User: The target is a DUF600 family protein from Anaeromicropila populeti.

Target sequence: MVKESRLSKFYKDIAEKVDSIIPVEWSQLAVYAEIEEKASVSFYFYSTYDSKIYECYSIPKEFGVSEEEYQSIMEDLLDLNSSMREEFIEEEEKPFTKYVFLLDSKWNYKMEFKYAKDDEESNLERVLLWEWEDFD

Starting nanobody, numbered sequentially along the chain: QVQLVESGGGLVQAGGSLRLSCAASGISIEDLIMAWYRQDPGKQRALVARILTLGNIFYDDSVKGRFTISRDNAKNTVHLQMNSLKPEDTAVYYCNAHDFDAQTDYWGQGTQVTVSS

Folding the sequences together gives this model.
Amino acid sequence: MVKESRLSKFYKDIAEKVDSIIPVEWSQLAVYAEIEEKASVSFYFYSTYDSKIYECYSIPKEFGVSEEEYQSIMEDLLDLNSSMREEFIEEEEKPFTKYVFLLDSKWNYKMEFKYAKDDEESNLERVLLWEWEDFD
Amino acid sequence: QVQLVESGGGLVQAGGSLRLSCAASGISIEDLIMAWYRQDPGKQRALVARILTLGNIFYDDSVKGRFTISRDNAKNTVHLQMNSLKPEDTAVYYCNAHDFDAQTDYWGQGTQVTVSS
């Protein structure tokens, strides 16, 4: 069984890595990942400077971050996700195939792991509507 | 028992400097997000500076370029170097530790900083 103290170190590393590429103040952050046949990661953040929601792929264009720096951070996130999933495999637990990670401006988080075919579409709708006031 | 103890506050003339220290006991700050807050009479505490576990730092716009936050994990302390002080910097300053894993905050009792003109 994967120890919670090991998992929380991954959560903190993911949070700090995502924060490192967001060049403006933010109040809410959502990270979505899939790791099945192909791995993907994306995130959204609510900017407090202009009260807009941004998707991660817009960071280079909107804020002048180099594509090279952006891609390096996204690759680091994929590596973190892979390493975190490997912990489940090493402990002979069913490994997640997706996750939603939410973070607020006080650095409190919620992590939801998803598995193949479990509530797949319903959970994706909730991620897309992460503006739910029920986060807290 | 976790304790945060601030020191280094006091009275200083405008343009002067102070160095605040925060000593933690009962918990290692290595994995904590450390911050300094200020509180004016009748107001809520406001974030002044925050340092993440990997070293990323946030400063409030009013203190950028004048204040520097640093952590010393070996000594279990956090510091706020306050340069070019202004009367507007007068407040009670609090050390804060945020335990990301436990989603818990610890607070010191505060240290008064008073900047005279």

Reply: All structures and outcomes here are a model's predictions, plausible but unverified by measurement.

User: The first step is D31G+R50K. Binder D31 makes a backbone hydrogen bond to target K12, and binder R50 grazes target S105 and W107. Is it worth keeping?

Reply: No, predicted binding declines sharply. The model finds no reliable pose, and either mutation could be responsible.

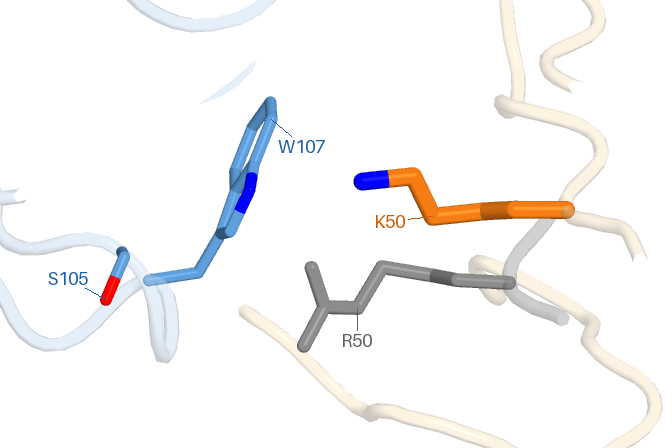
R50K near target S105 and W107, with the old side chain gray, the new one orange and target residues blue. Here and below, any dashes link polar atoms that lie close in one sampled model; some don't hold up in repeat predictions, and the text doesn't count them.

User: In CDR2, F58 rests against target E25. Does F58I do anything to binding?

Reply: Yes, it greatly weakens predicted binding to leave no settled pose. That one contact doesn't explain so large a loss in this parent.

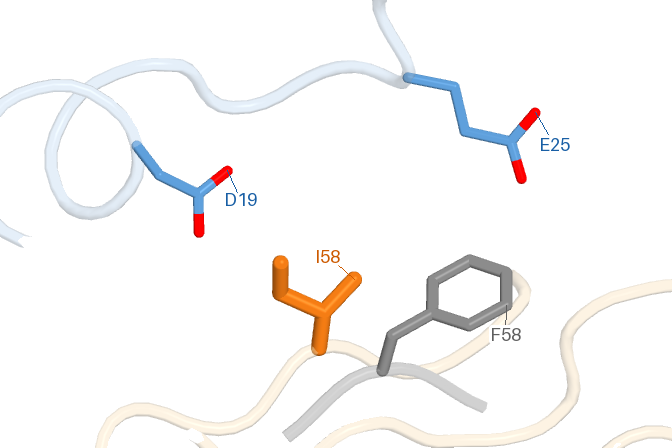
F58I near target D19 and E25.

User: T53 hydrogen-bonds to target E16, while F100 in CDR3 packs against target Y11, K12, A15, W107 and Y109. Would T53Y+F100N help or hurt?

Reply: Hurt badly, with no dependable predicted pose. Polar asparagine probably suits that largely hydrophobic patch poorly, though bulky tyrosine could also be responsible.

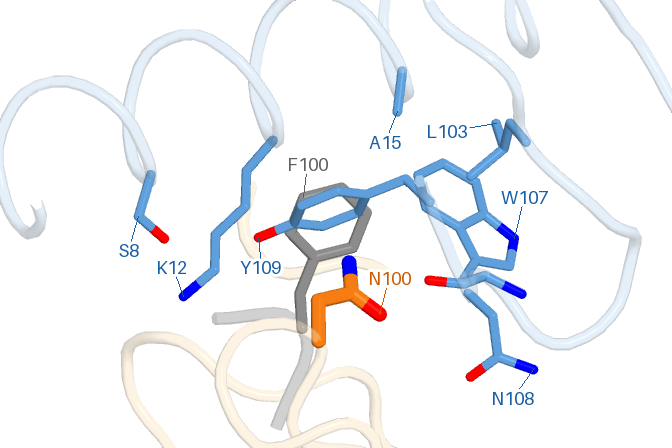
F100N among target K12, A15, W107 and Y109.

User: D101 packs against and hydrogen-bonds to target S8; Q103 does likewise with target Y109, through that residue's backbone. D101L+Q103R would impair recognition. True?

Reply: True, predicted recognition suffers severely. The docking becomes uncertain, and the two effects can't be separated.

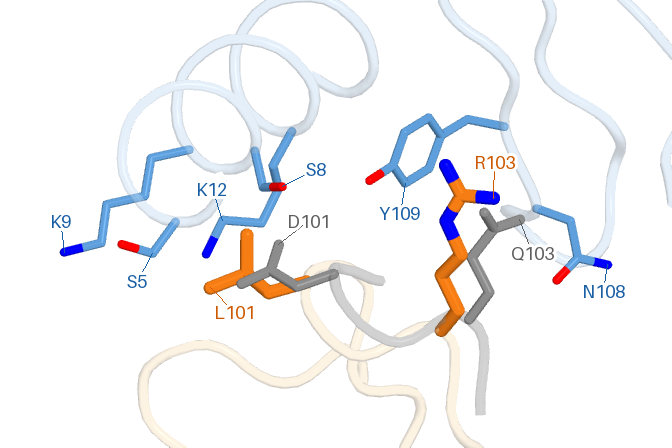
D101L+Q103R near target S8, K12 and Y109.

User: Does F100Y, adding a hydroxyl to the ring beside target W107, make the binder stick better?

Reply: No, predicted binding stays roughly level. Tyrosine keeps target K12, W107 and Y109 and hydrogen-bonds to E16, but loses Y11 and A15. Binder D101 gains a salt bridge to target K12, while binder D101 and Q103 lose packing. The trades seem to cancel, so the parent stays.

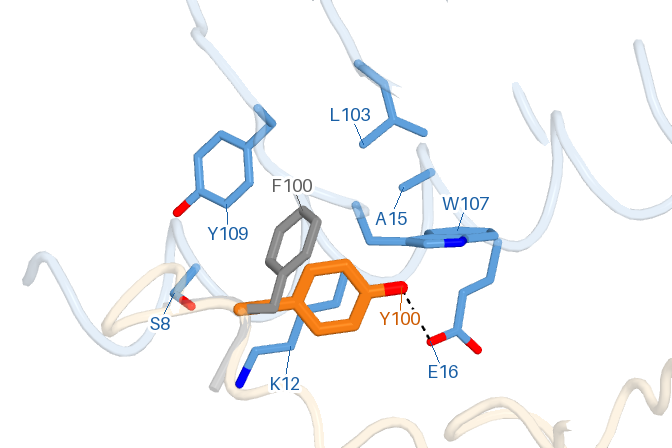
F100Y among target K12, E16, W107 and Y109.

User: R50P+D101Y replaces the light touch on target S105 and W107 and the hydrogen bond to S8. Worth adopting?

Reply: No, computed binding falls steeply, without a credible pose. Proline may distort the binder's strand, but tyrosine's share is unknown.

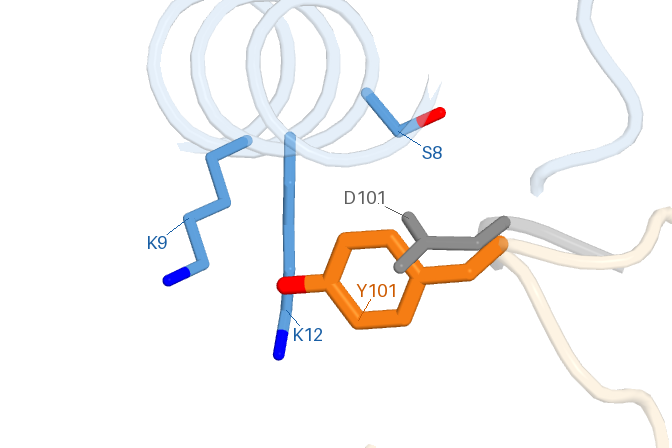
D101Y near target S8, K9 and K12.

User: L52 lies against target E16 and W107. Does L52V have any effect?

Reply: Not really, it's predicted to be neutral and isn't kept. Valine holds both contacts, and binder N56 gains a hydrogen bond to target D19. A smaller side chain apparently suffices.

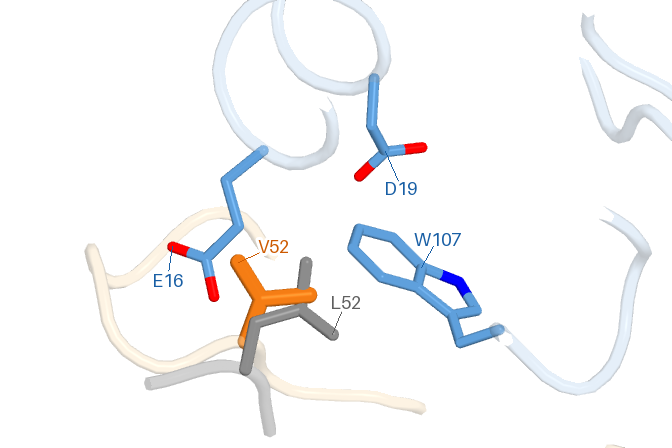
L52V near target E16, D19 and W107.

User: R50 brushes target S105 and W107, and L54 packs on target E16 and bonds to it through the backbone. Would R50P+L54A help or hurt?

Reply: Hurt greatly, with no trustworthy modelled pose. Both variants containing R50P fare badly, which casts suspicion on proline without isolating it.

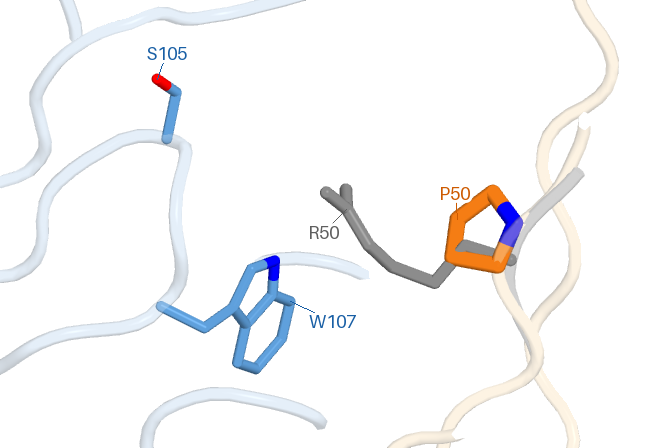
R50P, laid onto the parent's pose, near target S105 and W107.

User: I33 in CDR1 packs against target W107, and D101 bonds to target S8. Is it true that I33N+D101T would impair recognition?

Reply: Yes, heavily, in the prediction, and no clear pose emerges. Losing hydrophobic cover for the tryptophan is a plausible cause, though threonine may contribute.

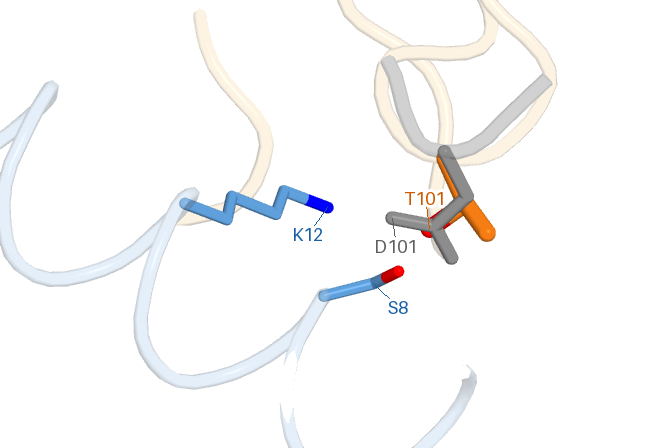
D101T near target S8 and K12.

User: Does L52H, at the contact with target E16 and W107, make the binder stick better?

Reply: No, predicted binding is much worse and the placement unreliable. Since valine is tolerated, histidine's ring may be too bulky here.

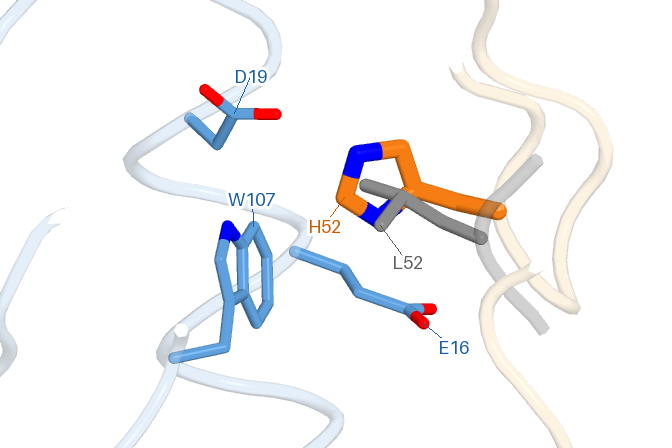
L52H near target E16, D19 and W107.

User: F100M replaces the ring touching target Y11, K12, A15, W107 and Y109. Is it worth keeping?

Reply: Yes, predicted binding improves, and this becomes the parent. Methionine retains target K12, W107 and Y109. Binder D101 gains a salt bridge to target K12 and a hydrogen bond to Y109, although binder D101 and Q103 lose packing. A flexible hydrophobic chain may let the loop settle differently, but F100Y shows similar shifts without benefit, so the explanation is incomplete.

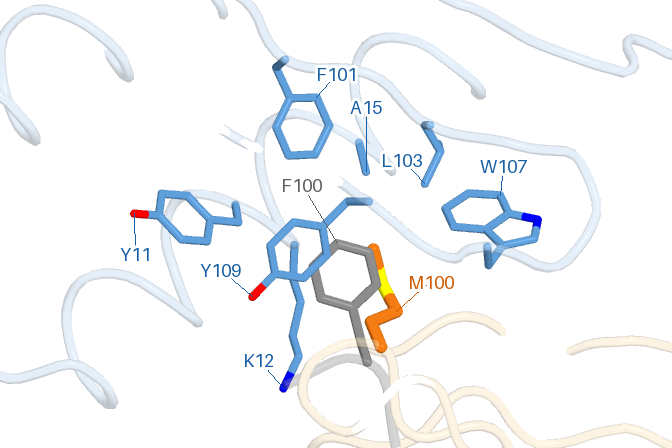
M100 replacing phenylalanine among target K12, W107 and Y109.

User: Now F58 only skims target E25, while D101 bonds to target S8, K12 and Y109. Does F58I+D101V affect binding?

Reply: Yes, predicted binding weakens drastically, leaving no firm pose. Valine cannot make those polar bonds, which this parent may need, but F58I could account for the loss too.

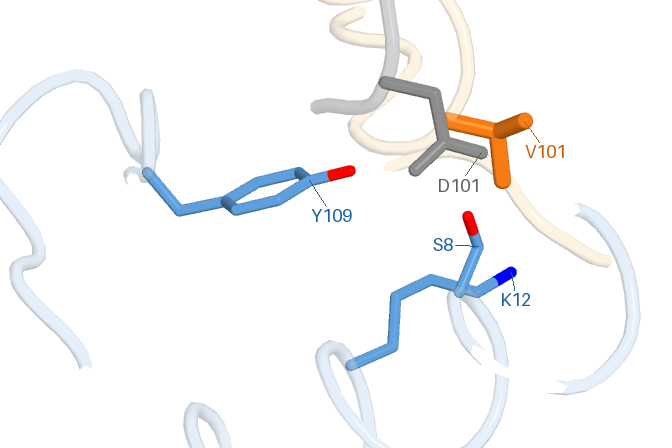
D101V near target S8, K12 and Y109.

User: L52 touches target E16 and W107, F58 skims E25, and M100 contacts K12, W107 and Y109. Would L52T+F58I+M100F help or hurt?

Reply: Help, the model predicts, making this the parent. T52 keeps both contacts, I58 packs on target V24 and E25, and F100 regains target Y11 and A15. Binder R50 now forms a salt bridge with target D19 and packs on W107, and binder T53 packs on target E16. Binder H98 loses its hydrogen bonds to the target.

No single mutation earns the credit. Still, with F100 restored, this differs from the F58I variant only by L52T, suggesting that small threonine lets CDR2 sit in a way that accommodates isoleucine.

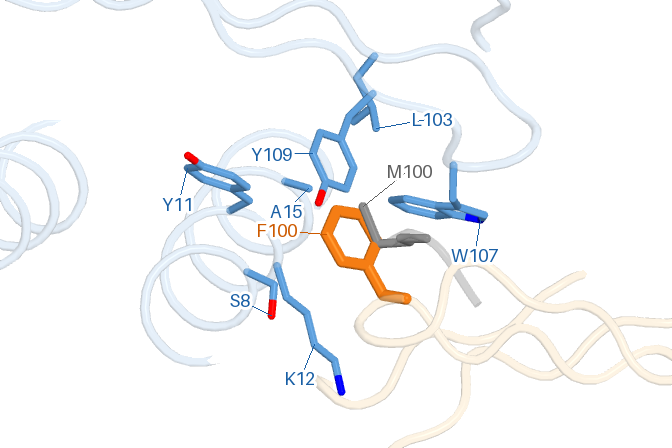
M100F among target Y11, K12, A15, W107 and Y109.

User: In this parent, D101 only grazes target S8, K9 and K12. D101V would impair recognition. True?

Reply: Not true; predicted recognition improves, and the mutation is kept. Valine packs against target S8 and K9, and binder F100 reaches target L103. With aspartate's polar bonds already gone, a small nonpolar group probably costs little and suits the lysine's hydrocarbon stem.

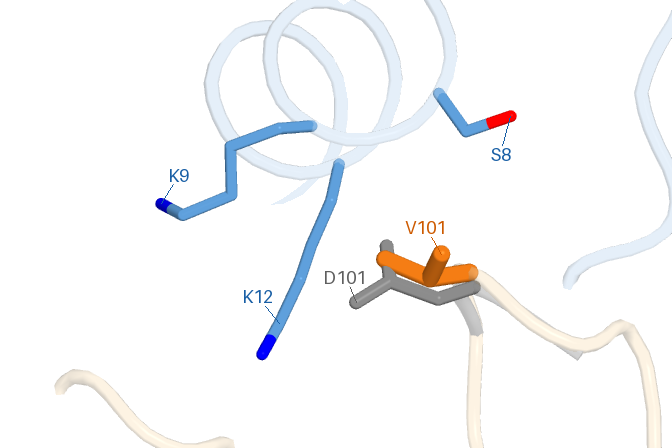
D101V beside target S8, K9 and K12.

User: F100 now contacts target Y11, K12, A15, L103, W107 and Y109. Does F100W make the binder stick better?

Reply: No, predicted binding is far worse. Tryptophan keeps those contacts, adds target S8 and F101, and hydrogen-bonds to the S8 backbone, but binder Q103 loses its bond to the target W107 backbone. The larger ring may crowd the pocket and displace the loop.

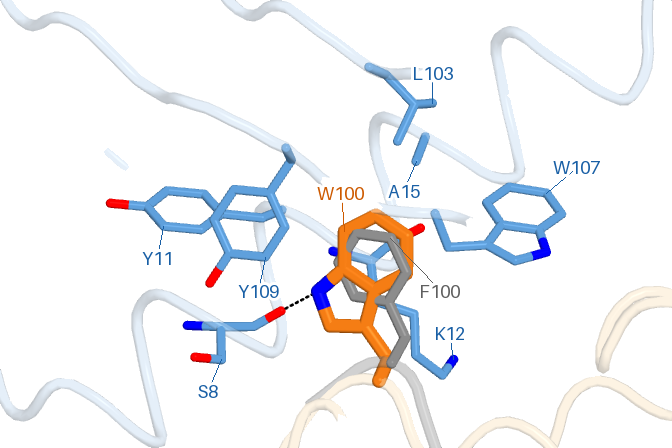
F100W among target S8, Y11, L103, W107 and Y109.

User: E30 has no lasting target contact, while N56 bonds to the backbone of target E16 and packs on S20. Is E30S+N56S worth adopting?

Reply: Yes, predicted binding improves, and both carry forward. S30 likewise makes no stable contact, S56 keeps only target S20, and binder L54 gains packing on target K17. Serine may let CDR2 sit closer, or removing a negative charge may suit this acidic target; the contacts don't settle it.

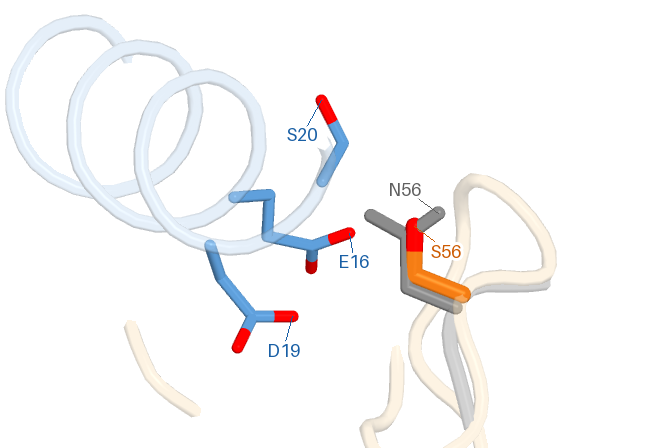
N56S near target E16, D19 and S20.

User: Which design is best overall, and what does this target want?

Reply: The best carries E30S+L52T+N56S+F58I+D101V. It has a confidently modelled interface and is predicted to bind far better than the start.

Final sequence: QVQLVESGGGLVQAGGSLRLSCAASGISISDLIMAWYRQDPGKQRALVARITTLGSIIYDDSVKGRFTISRDNAKNTVHLQMNSLKPEDTAVYYCNAHDFVAQTDYWGQGTQVTVSS

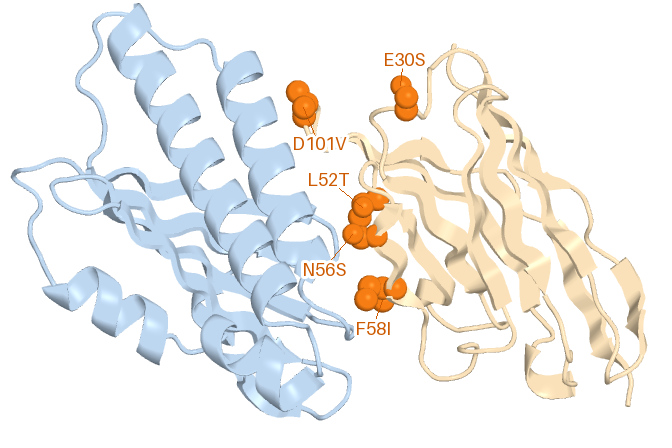
The final complex, target pale blue and binder pale orange, with side chains that differ from the start as orange spheres.

The predictions favor hydrophobic cover around target W107, which binder I33, R50, T52, H98 and F100 all touch. Position 100 suits phenylalanine or, in the starting context, methionine. Beside it, V101 packs on target S8, K9 and K12, and Q103 bonds to the target W107 backbone.

In CDR2, they favor hydrogen bonds from positions 52 to 54 to target E16, and arginine at 50 pairing with target D19. Small T52 and S56 fit, as does I58 against target V24 and E25 when T52 is present.

They disfavor bulk such as histidine at 52 or tryptophan at 100 and, less certainly, proline at 50 or asparagine at 33 or 100. Context matters throughout: I58 and V101 each appear in both much weaker and stronger predicted binders, so a mutation is best judged together with its parent.